Engineer: The target is an enoyl-CoA hydratase/isomerase family protein from Hyphomicrobiales: MYGGATDLALACDFRIGIESCSLHMSPARLGIRYYYSGLRRYVERLGLSGALRLFLLGEQIDTATMLRISFLSEICAPDALEARLDTVSGTLAQRSPASLRGLKASLNAICRGAADPTEINRGFIESLSSPDAMVGLAAWSHRRAPKFADAQDVG

The starting design is an 87-residue minibinder: MSNRLRLIRDDDGDIINSIFVLQPPISPDDLRKYDEAVVYEEDGKIVVYVPPSYTQADVDAIVAMVRRALNISADEVEVRWLDDDDQ

This is the structural model for those sequences.
């Protein structure tokens, strides 16, 4: 995997790979630089050390290294990939969409250094009295899966 | 290298989360086995194969995601619909 596909992968929430995959970035080998919003994302997702490894050395890295530098969220066996993908997808589909959107937005804003703590804390307080919070608490106390408004039901 | 893009949606069909899947190249004959978008890099551009089950709204969302991720215009993303119906 290389170039634009790598940038797209880092824009996604999760990245799952199998052991046979590899990754490299070629700007330094080509004598070129890279655009700001791309470089920012690599540093945000991989840390400075991971980004320097990819951009300066340009070496092909294996799946284990991708996991270690946080490029991959996880690695799985080829014959387990579909089941794992379905499990992760199903888990997210069962969650409160409002909670997922709010948490994702806040975490990304913190990562970029653009977080407004007042707005994040307001969202948290409002969520405590939300219909989804009531559904979640009731389901938890009865040891059952919650059914949130607007969430898809895995059939 | 071909890569799948799994989208998680709410009850209204709006995208909530995304999963990028790294795997060995998917042969053209196998693309229809996945009810998902498959992303390729060809000659320095991004080509997205979309399954017949996708709506134009799904395609627009994927194109927007790709444009934002790569800081490129919409006409630099090529979308190819998988034809499940040989006419």
């Amino acid at each position: 995997m290389y170039g634009g596909a790598t940038d797209l992968a880092l824009a996604c929430d999760f990245r799952i790979g199998i052991e046979s995959c590899s990754l490299h970035m070629s700007p330094a080998r080509l004598g070129i630089r890279y655009y700001y919003s791309g470089l920012r994302r690599y540093v945000e997702r991989l840390g400075l050390s991971g980004a320097l490894r990819l951009f300066l050395l340009g070496e092909q890295i294996d799946t284990a290294t991708m996991l270690r530098i946080s490029f991959l969220s996880e690695i799985c066996a080829p014959d387990a990939l579909e089941a794992r993908l379905d499990t992760v997808s199903g888990t997210l589909a069962q969650r409160s969409p409002a909670s997922l959107r709010g948490l994702k937005a806040s975490l990304n804003a913190i990562c970029r250094g653009a977080a407004d703590p007042t707005e994040i804390n307001r969202g948290f307080i409002e969520s405590l009295s939300s219909p989804d919070a009531m559904v979640g608490l009731a389901a938890w106390s009865h040891r059952r899966a919650p059914k949130f408004a607007d969430a898809q039901d895995v059939g | 290298m071909s890569n799948r893009l799994r989208l998680i949606r709410d009850d209204d069909g709006d995208i909530i989360n995304s999963i990028f899947v790294l795997q060995p190249p998917i042969s053209p004959d196998d693309l229809r086995k996945y009810d998902e978008a498959v992303v390729y890099e060809e000659d320095g551009k991004i080509v997205v194969y979309v399954p017949p089950s996708y709506t134009q709204a799904d395609v627009d969302a994927i194109v927007a995601m790709v444009r934002r991720a790569l800081n490129i215009s919409a006409d630099e993303v090529e979308v190819r619909w998988l034809d499940d119906d040989d006419q």

Where do they meet?

Analyst: The binder's second strand pairs with the target's backbone from D13 to I18. Its first strand faces the target helix spanning E82 to A93, while its later strands and second helix gather around target G4 to L8. All structures and changes in binding here are predictions, not measurements. Each variant is built on the baseline, the best design so far, and compared with it.

Engineer: What does R4→G + I46→W do?

Analyst: It is predicted to diminish binding greatly. In the binder's first strand, glycine gives up the salt bridge to target E82. In the fourth, tryptophan keeps target G4 and adds A5, but binder I16, N17 and I19 lose some packing. The missing charge pair may matter, though neither substitution is isolated.

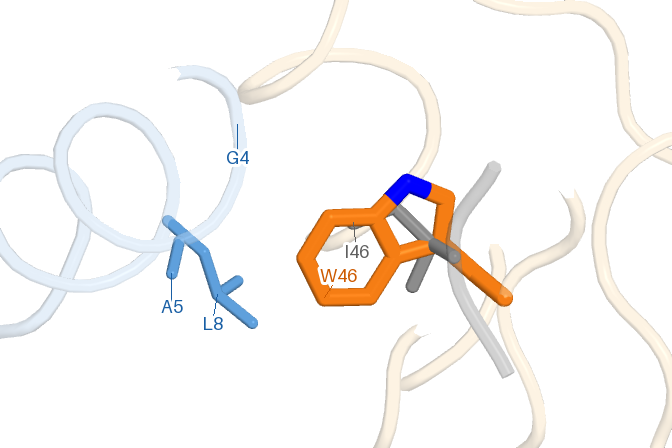
I46→W beside target G4, A5 and L8, with the old side chain gray, the new one orange and target residues blue. In every panel, a dashed line is a polar contact in that particular model; only those that persist from model to model count as bonds in the text.

Engineer: And I8→V + D11→R + N17→Q + V39→A?

Analyst: Predicted affinity decreases. Binder V8 keeps isoleucine's partners, and loop residue R11 removes a like-charge pairing with target D150. However, binder Q17 loses the hydrogen bond to target D13, and A39 scarcely reaches target L8. Those losses may outweigh the electrostatic relief.

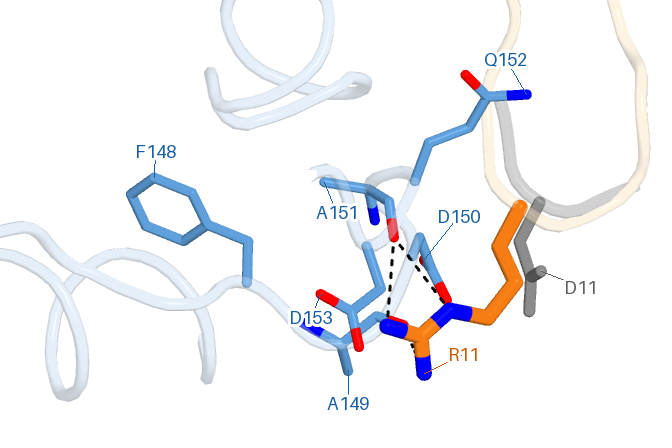
D11→R near target A149, D150 and A151.

Engineer: How about S18→A + Y34→W?

Analyst: Predicted affinity decreases sharply. Binder A18 preserves strand pairing but lacks the hydroxyl that bonds to the backbone of target D13. In a binder loop, W34 rests against target E82, which tyrosine only grazes. These modest changes don't explain so large a drop.

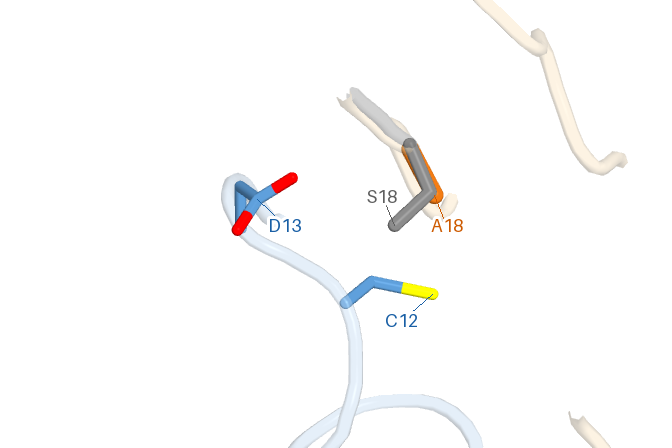
S18→A beside target C12 and D13.

Engineer: What happens with R9→Q + L22→V?

Analyst: The pair is predicted to diminish binding. Binder Q9 gains a backbone hydrogen bond to target Q152. On the pairing strand, V22 keeps its backbone bonds and target L72 but trades target F71 for C21, while binder D10 loses target P97. Leucine's longer reach may suit that hydrophobic patch better.

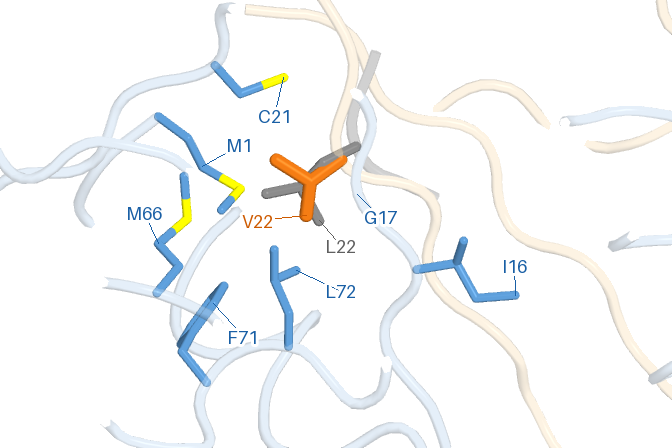
L22→V among target I16, C21, F71 and L72.

Engineer: And I19→M + F20→R + E36→Y + E41→A?

Analyst: Predicted affinity decreases steeply, and the binder cannot be placed reliably, so its new contacts are unknown. In the baseline, binder I19 lies against target F14, I16, L85 and V88, and binder F20 against target L8, A9 and C12. Binder E41 bonds to the target's backbone, while E36 is peripheral. Putting a charge on the nonpolar surface under position 20 is one plausible cost.

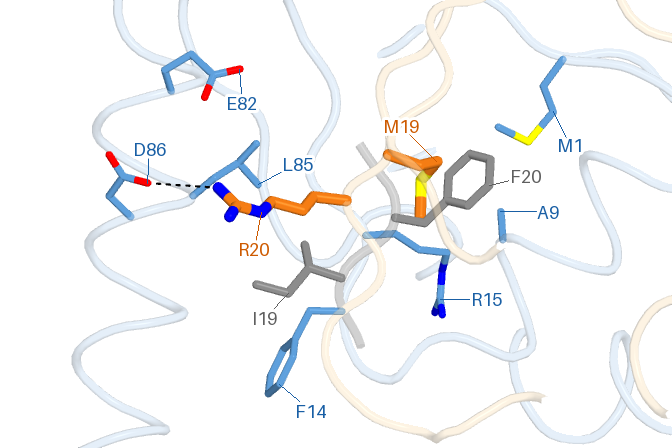
F20→R and I19→M with target A9, F14, R15 and L85.

Engineer: What about L5→M + F20→A?

Analyst: Predicted affinity is essentially unchanged, so the baseline stays. Binder A20 loses target L8 but retains target A9, C12 and the strand pairing. From the first strand, binder M5 now covers target L8 and C12, possibly compensating. The aromatic ring seems dispensable in this setting.

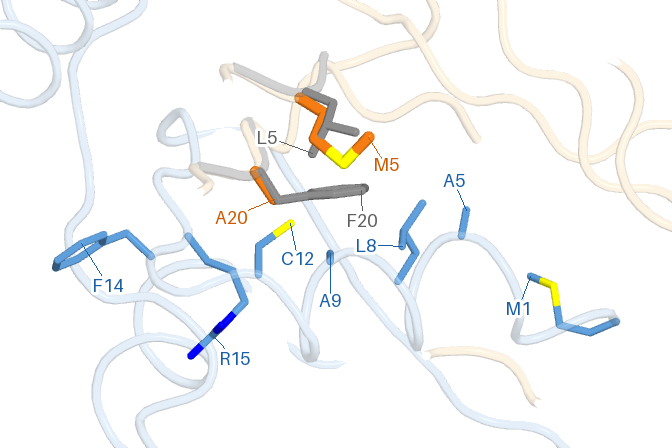
F20→A and L5→M near target L8, A9 and C12.

Engineer: And F20→A + I46→L?

Analyst: This variant is predicted to boost binding, and both substitutions enter the baseline. Binder A20 again keeps the strand paired, while L46 extends from target G4 to A5. Binder N3 also gains a hydrogen bond to the backbone of target A5, and binder M1 meets target L23. The pair may let the binder settle better against the target's N-terminal helix, but neither earns the credit alone.

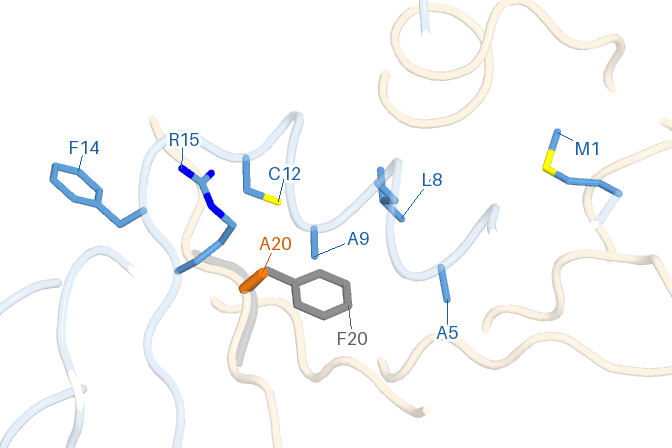
F20→A facing target L8, A9 and C12.

Engineer: From that baseline, what does R4→N + E36→P do?

Analyst: It is predicted to diminish binding severely. Neither new residue holds a lasting target contact, and the salt bridge from binder position 4 to target E82 disappears again. That strengthens the case for arginine, although proline could also distort its loop, and binder P24 and V39 lose their packing.

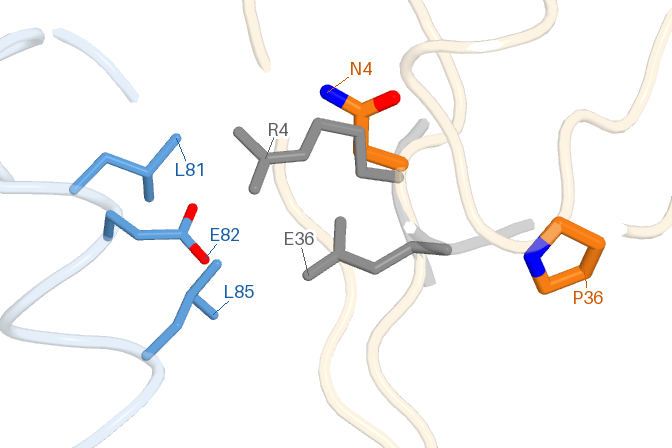
R4→N and E36→P near target L81, E82 and L85.

Engineer: How does N3→I + R6→L + A20→H + E41→D fare?

Analyst: There is a large decrease in predicted affinity. Binder I3 exchanges a hydrogen bond for packing, and L6 forfeits the salt bridge to target D86 and the hydrogen bond to target S89. Binder H20 adds target R15, but D41, shorter than glutamate, no longer bonds to the backbone of target Y2 to G4. The added packing apparently cannot replace those polar links.

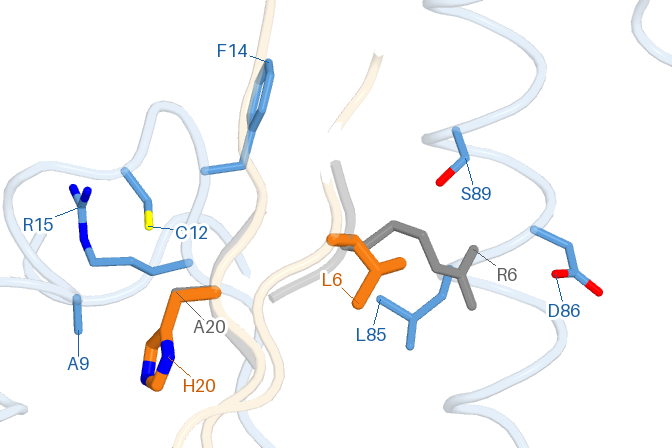
A20→H and R6→L with target C12, R15, D86 and S89.

Engineer: And N3→D + L5→F?

Analyst: Predicted affinity decreases greatly. Binder F5 gains packing against target L8 and C12, but its strand neighbor D3 loses the hydrogen bond to target A5, and binder E41 loses its bond to target Y2. An unpaired charge or a crowding ring could be responsible.

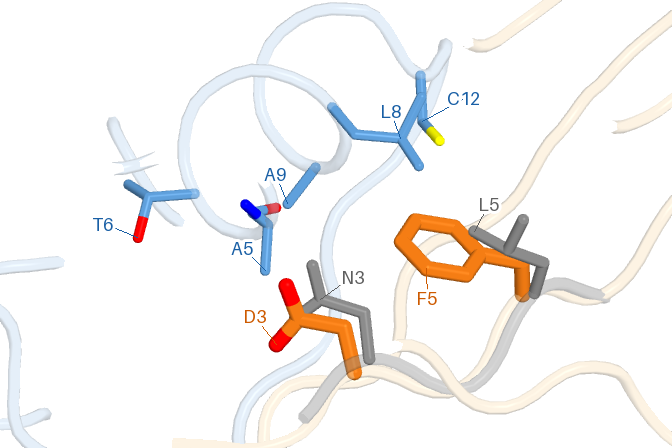
N3→D and L5→F beside target A5, L8 and C12.

Engineer: What comes of S18→F + L70→Y?

Analyst: Together they are predicted to diminish binding. Binder F18 keeps the backbone pairing without serine's side-chain bond. In the binder's second helix, Y70 gains hydrogen bonds to the backbone of target G4 and L8 but leaves target M1, while binder N17 loses target L92. This mix offers no clear cause.

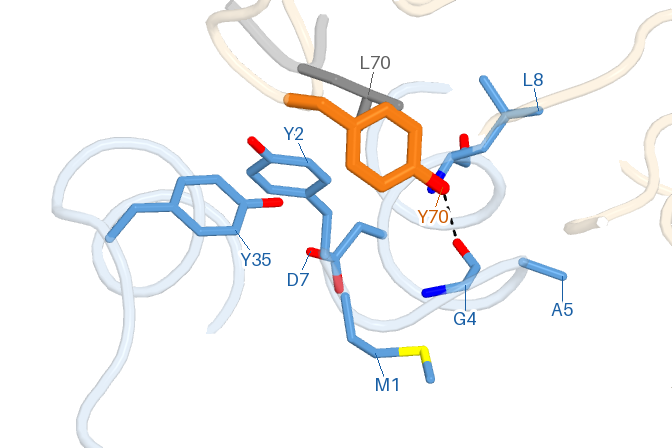
L70→Y among target Y2, G4, D7 and L8.

Engineer: What about I16→L + S18→G + E41→I + G44→L?

Analyst: Predicted affinity decreases sharply. Binder L16 loses target L100, and binder G18 loses target C12. Binder I41 cannot make glutamate's hydrogen bonds to the target's N-terminal backbone, and loop residue L44 drops the backbone bond to target M1. Several anchors seem to loosen at once.

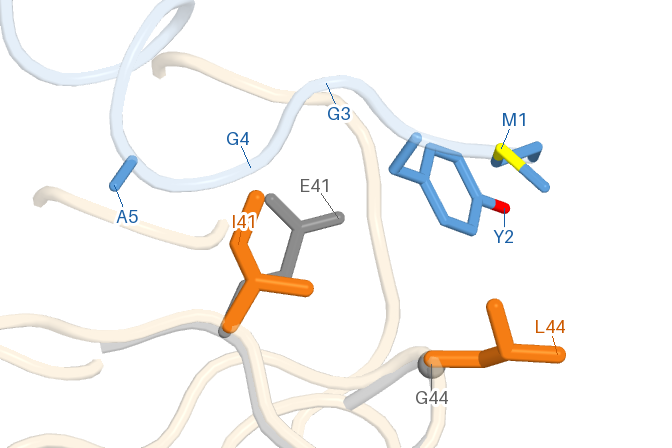
E41→I and G44→L along target M1 to A5.

Engineer: And I8→L + Y34→F + K45→Q + L46→V?

Analyst: Predicted affinity holds about level, and none of these is carried forward. Binder L8 keeps target S89 and L92 and adds A93, Q152 and V154, whereas the shorter binder V46 loses target A5. Binder positions 34 and 45 make little contact either way. Gains and losses may cancel, or each may matter little.

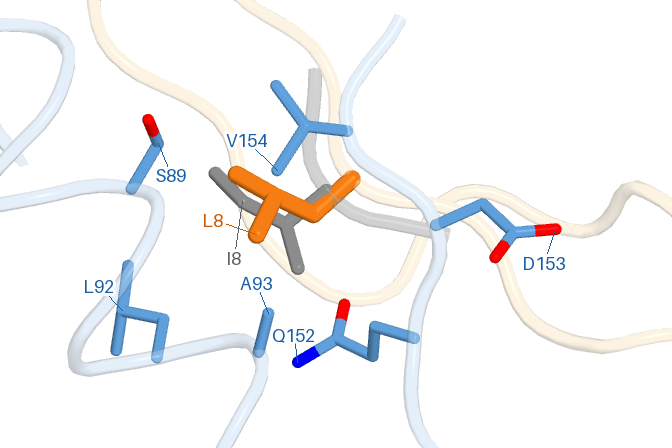
I8→L near target S89, L92, Q152 and V154.

Engineer: How about N3→I + N17→F + G44→V + V66→Y?

Analyst: That set is predicted to diminish binding greatly. Binder F17 reaches target L100 and K104 but sacrifices the hydrogen bond to target D13. Binder I3 and V44 likewise lose hydrogen bonds, to target A5 and M1, while binder Y66 simply retains target L8. Again, nonpolar contact seems a poor exchange for these bonds.

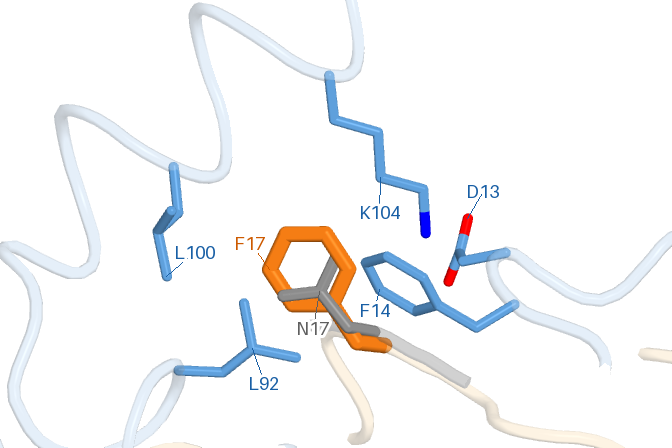
N17→F among target D13, L92, L100 and K104.

Engineer: What does N3→Y + S18→I + N71→D + L82→V do?

Analyst: Predicted affinity increases, and all four join the baseline. Binder Y3 both lies against target A5 and A9 and hydrogen-bonds to their backbone, combining a ring's surface with a polar tip. Binder I18 keeps target C12 and the strand pairing, so serine's hydroxyl is not essential, and isoleucine generally suits strands. In the binder's loops, D71 only brushes target S37 and V82 has no stable partner. Binder R6 also gains a salt bridge to target E82. Tyrosine is an attractive explanation, but its effect is not isolated.

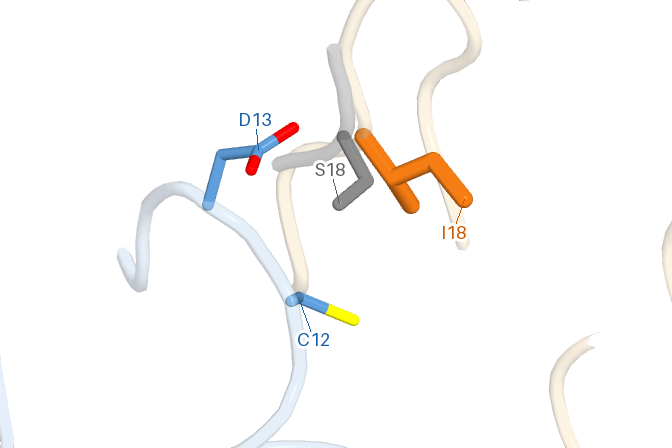
S18→I beside target C12 and D13.

Engineer: And I15→Q + P24→W?

Analyst: Predicted affinity decreases steeply, with no trustworthy bound arrangement to inspect. Both sit in binder loops: in the baseline, I15 grazes target R101, and P24 rests on target I18 just past the pairing strand. Replacing compact, rigid proline with tryptophan might crowd that spot or reshape the loop.

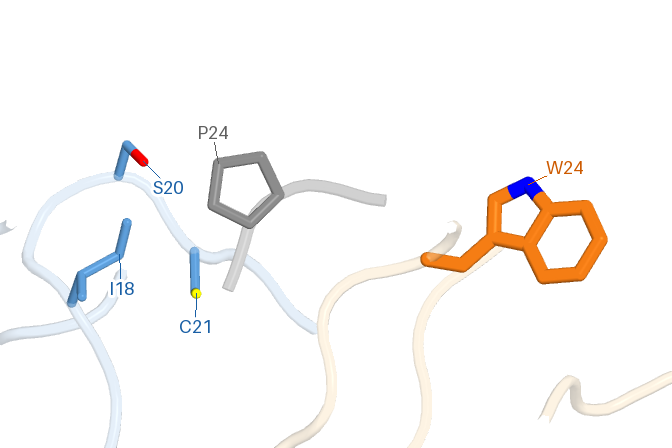
P24→W, laid onto the earlier design's pose, near target I18, S20 and C21.

Engineer: What happens with D10→E + A20→R?

Analyst: This is predicted to diminish binding severely, and the placement is again uncertain. Lengthening binder D10 could disturb its salt bridge to target R101. Still, both variants with arginine at binder position 20 lack a reliable fit, suggesting that a long, charged side chain is unwelcome against target A9 and C12.

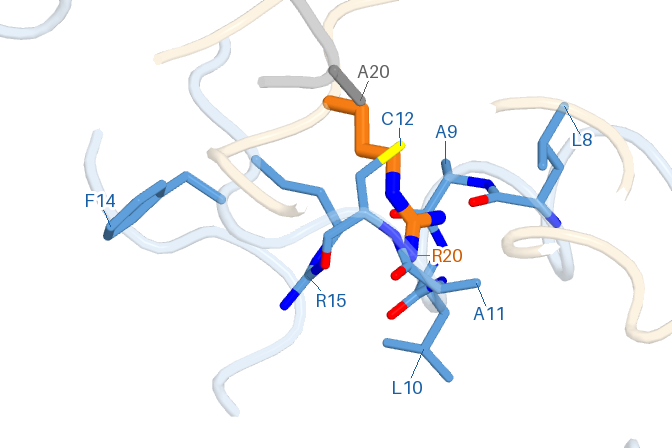
A20→R, laid onto the earlier design's pose, near target A9, C12 and R15.

Engineer: And R6→Q + Q23→L?

Analyst: Predicted affinity decreases. Shorter and neutral, binder Q6 loses the salt bridges to target E82 and D86 and the hydrogen bonds to target L85 and S89. Binder loop position 23 stays marginal, though neighboring L22 loses its backbone bond to target I18. The lost charge pairing is a likely contributor.

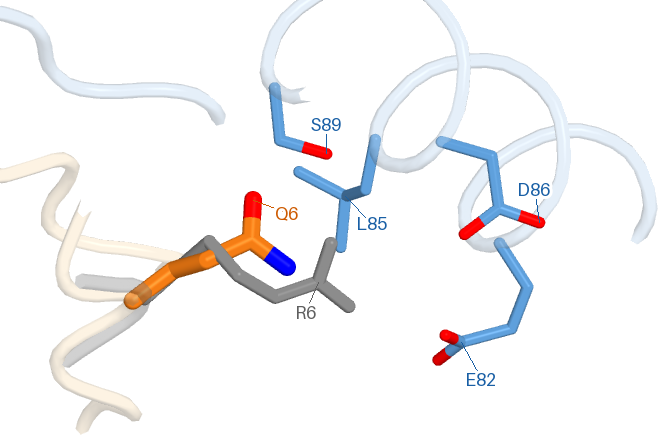
R6→Q facing target E82, L85, D86 and S89.

Engineer: Which design comes out best overall?

Analyst: The one carrying N3→Y + S18→I + F20→A + I46→L + N71→D + L82→V, which has higher predicted affinity than the start and a confidently modelled interface: MSYRLRLIRDDDGDIINIIAVLQPPISPDDLRKYDEAVVYEEDGKLVVYVPPSYTQADVDAIVAMVRRALDISADEVEVRWVDDDDQ

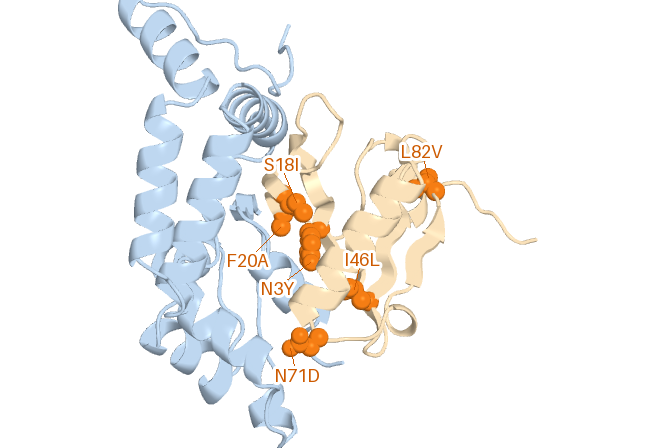
The final complex, with the target pale blue, the binder pale orange and side chains that differ from the start as orange spheres.

Engineer: So what does this target want from a binder?

Analyst: The predictions favor a binder strand paired with target D13 to I18. Along that binder strand, they favor N17 for hydrogen bonding, hydrophobic I19, V21 and L22, and a nonpolar residue at 20, where alanine suffices, with P24 just beyond. Isoleucine fits at binder position 18. They also favor binder R4 and R6 opposite acidic target E82 and D86, and binder D10 opposite target R101.

Near the target's N-terminus, the preferred binder has a neutral hydrogen-bonding residue such as tyrosine at 3, glutamate's reach at 41, glycine at 44 and a moderate aliphatic side chain at 46. The predictions argue against removing either arginine, placing one at 20, or trading the hydrogen bonds at 3, 17, 41 and 44 for packing alone. Because the substitutions come in groups, each of these preferences remains an inference.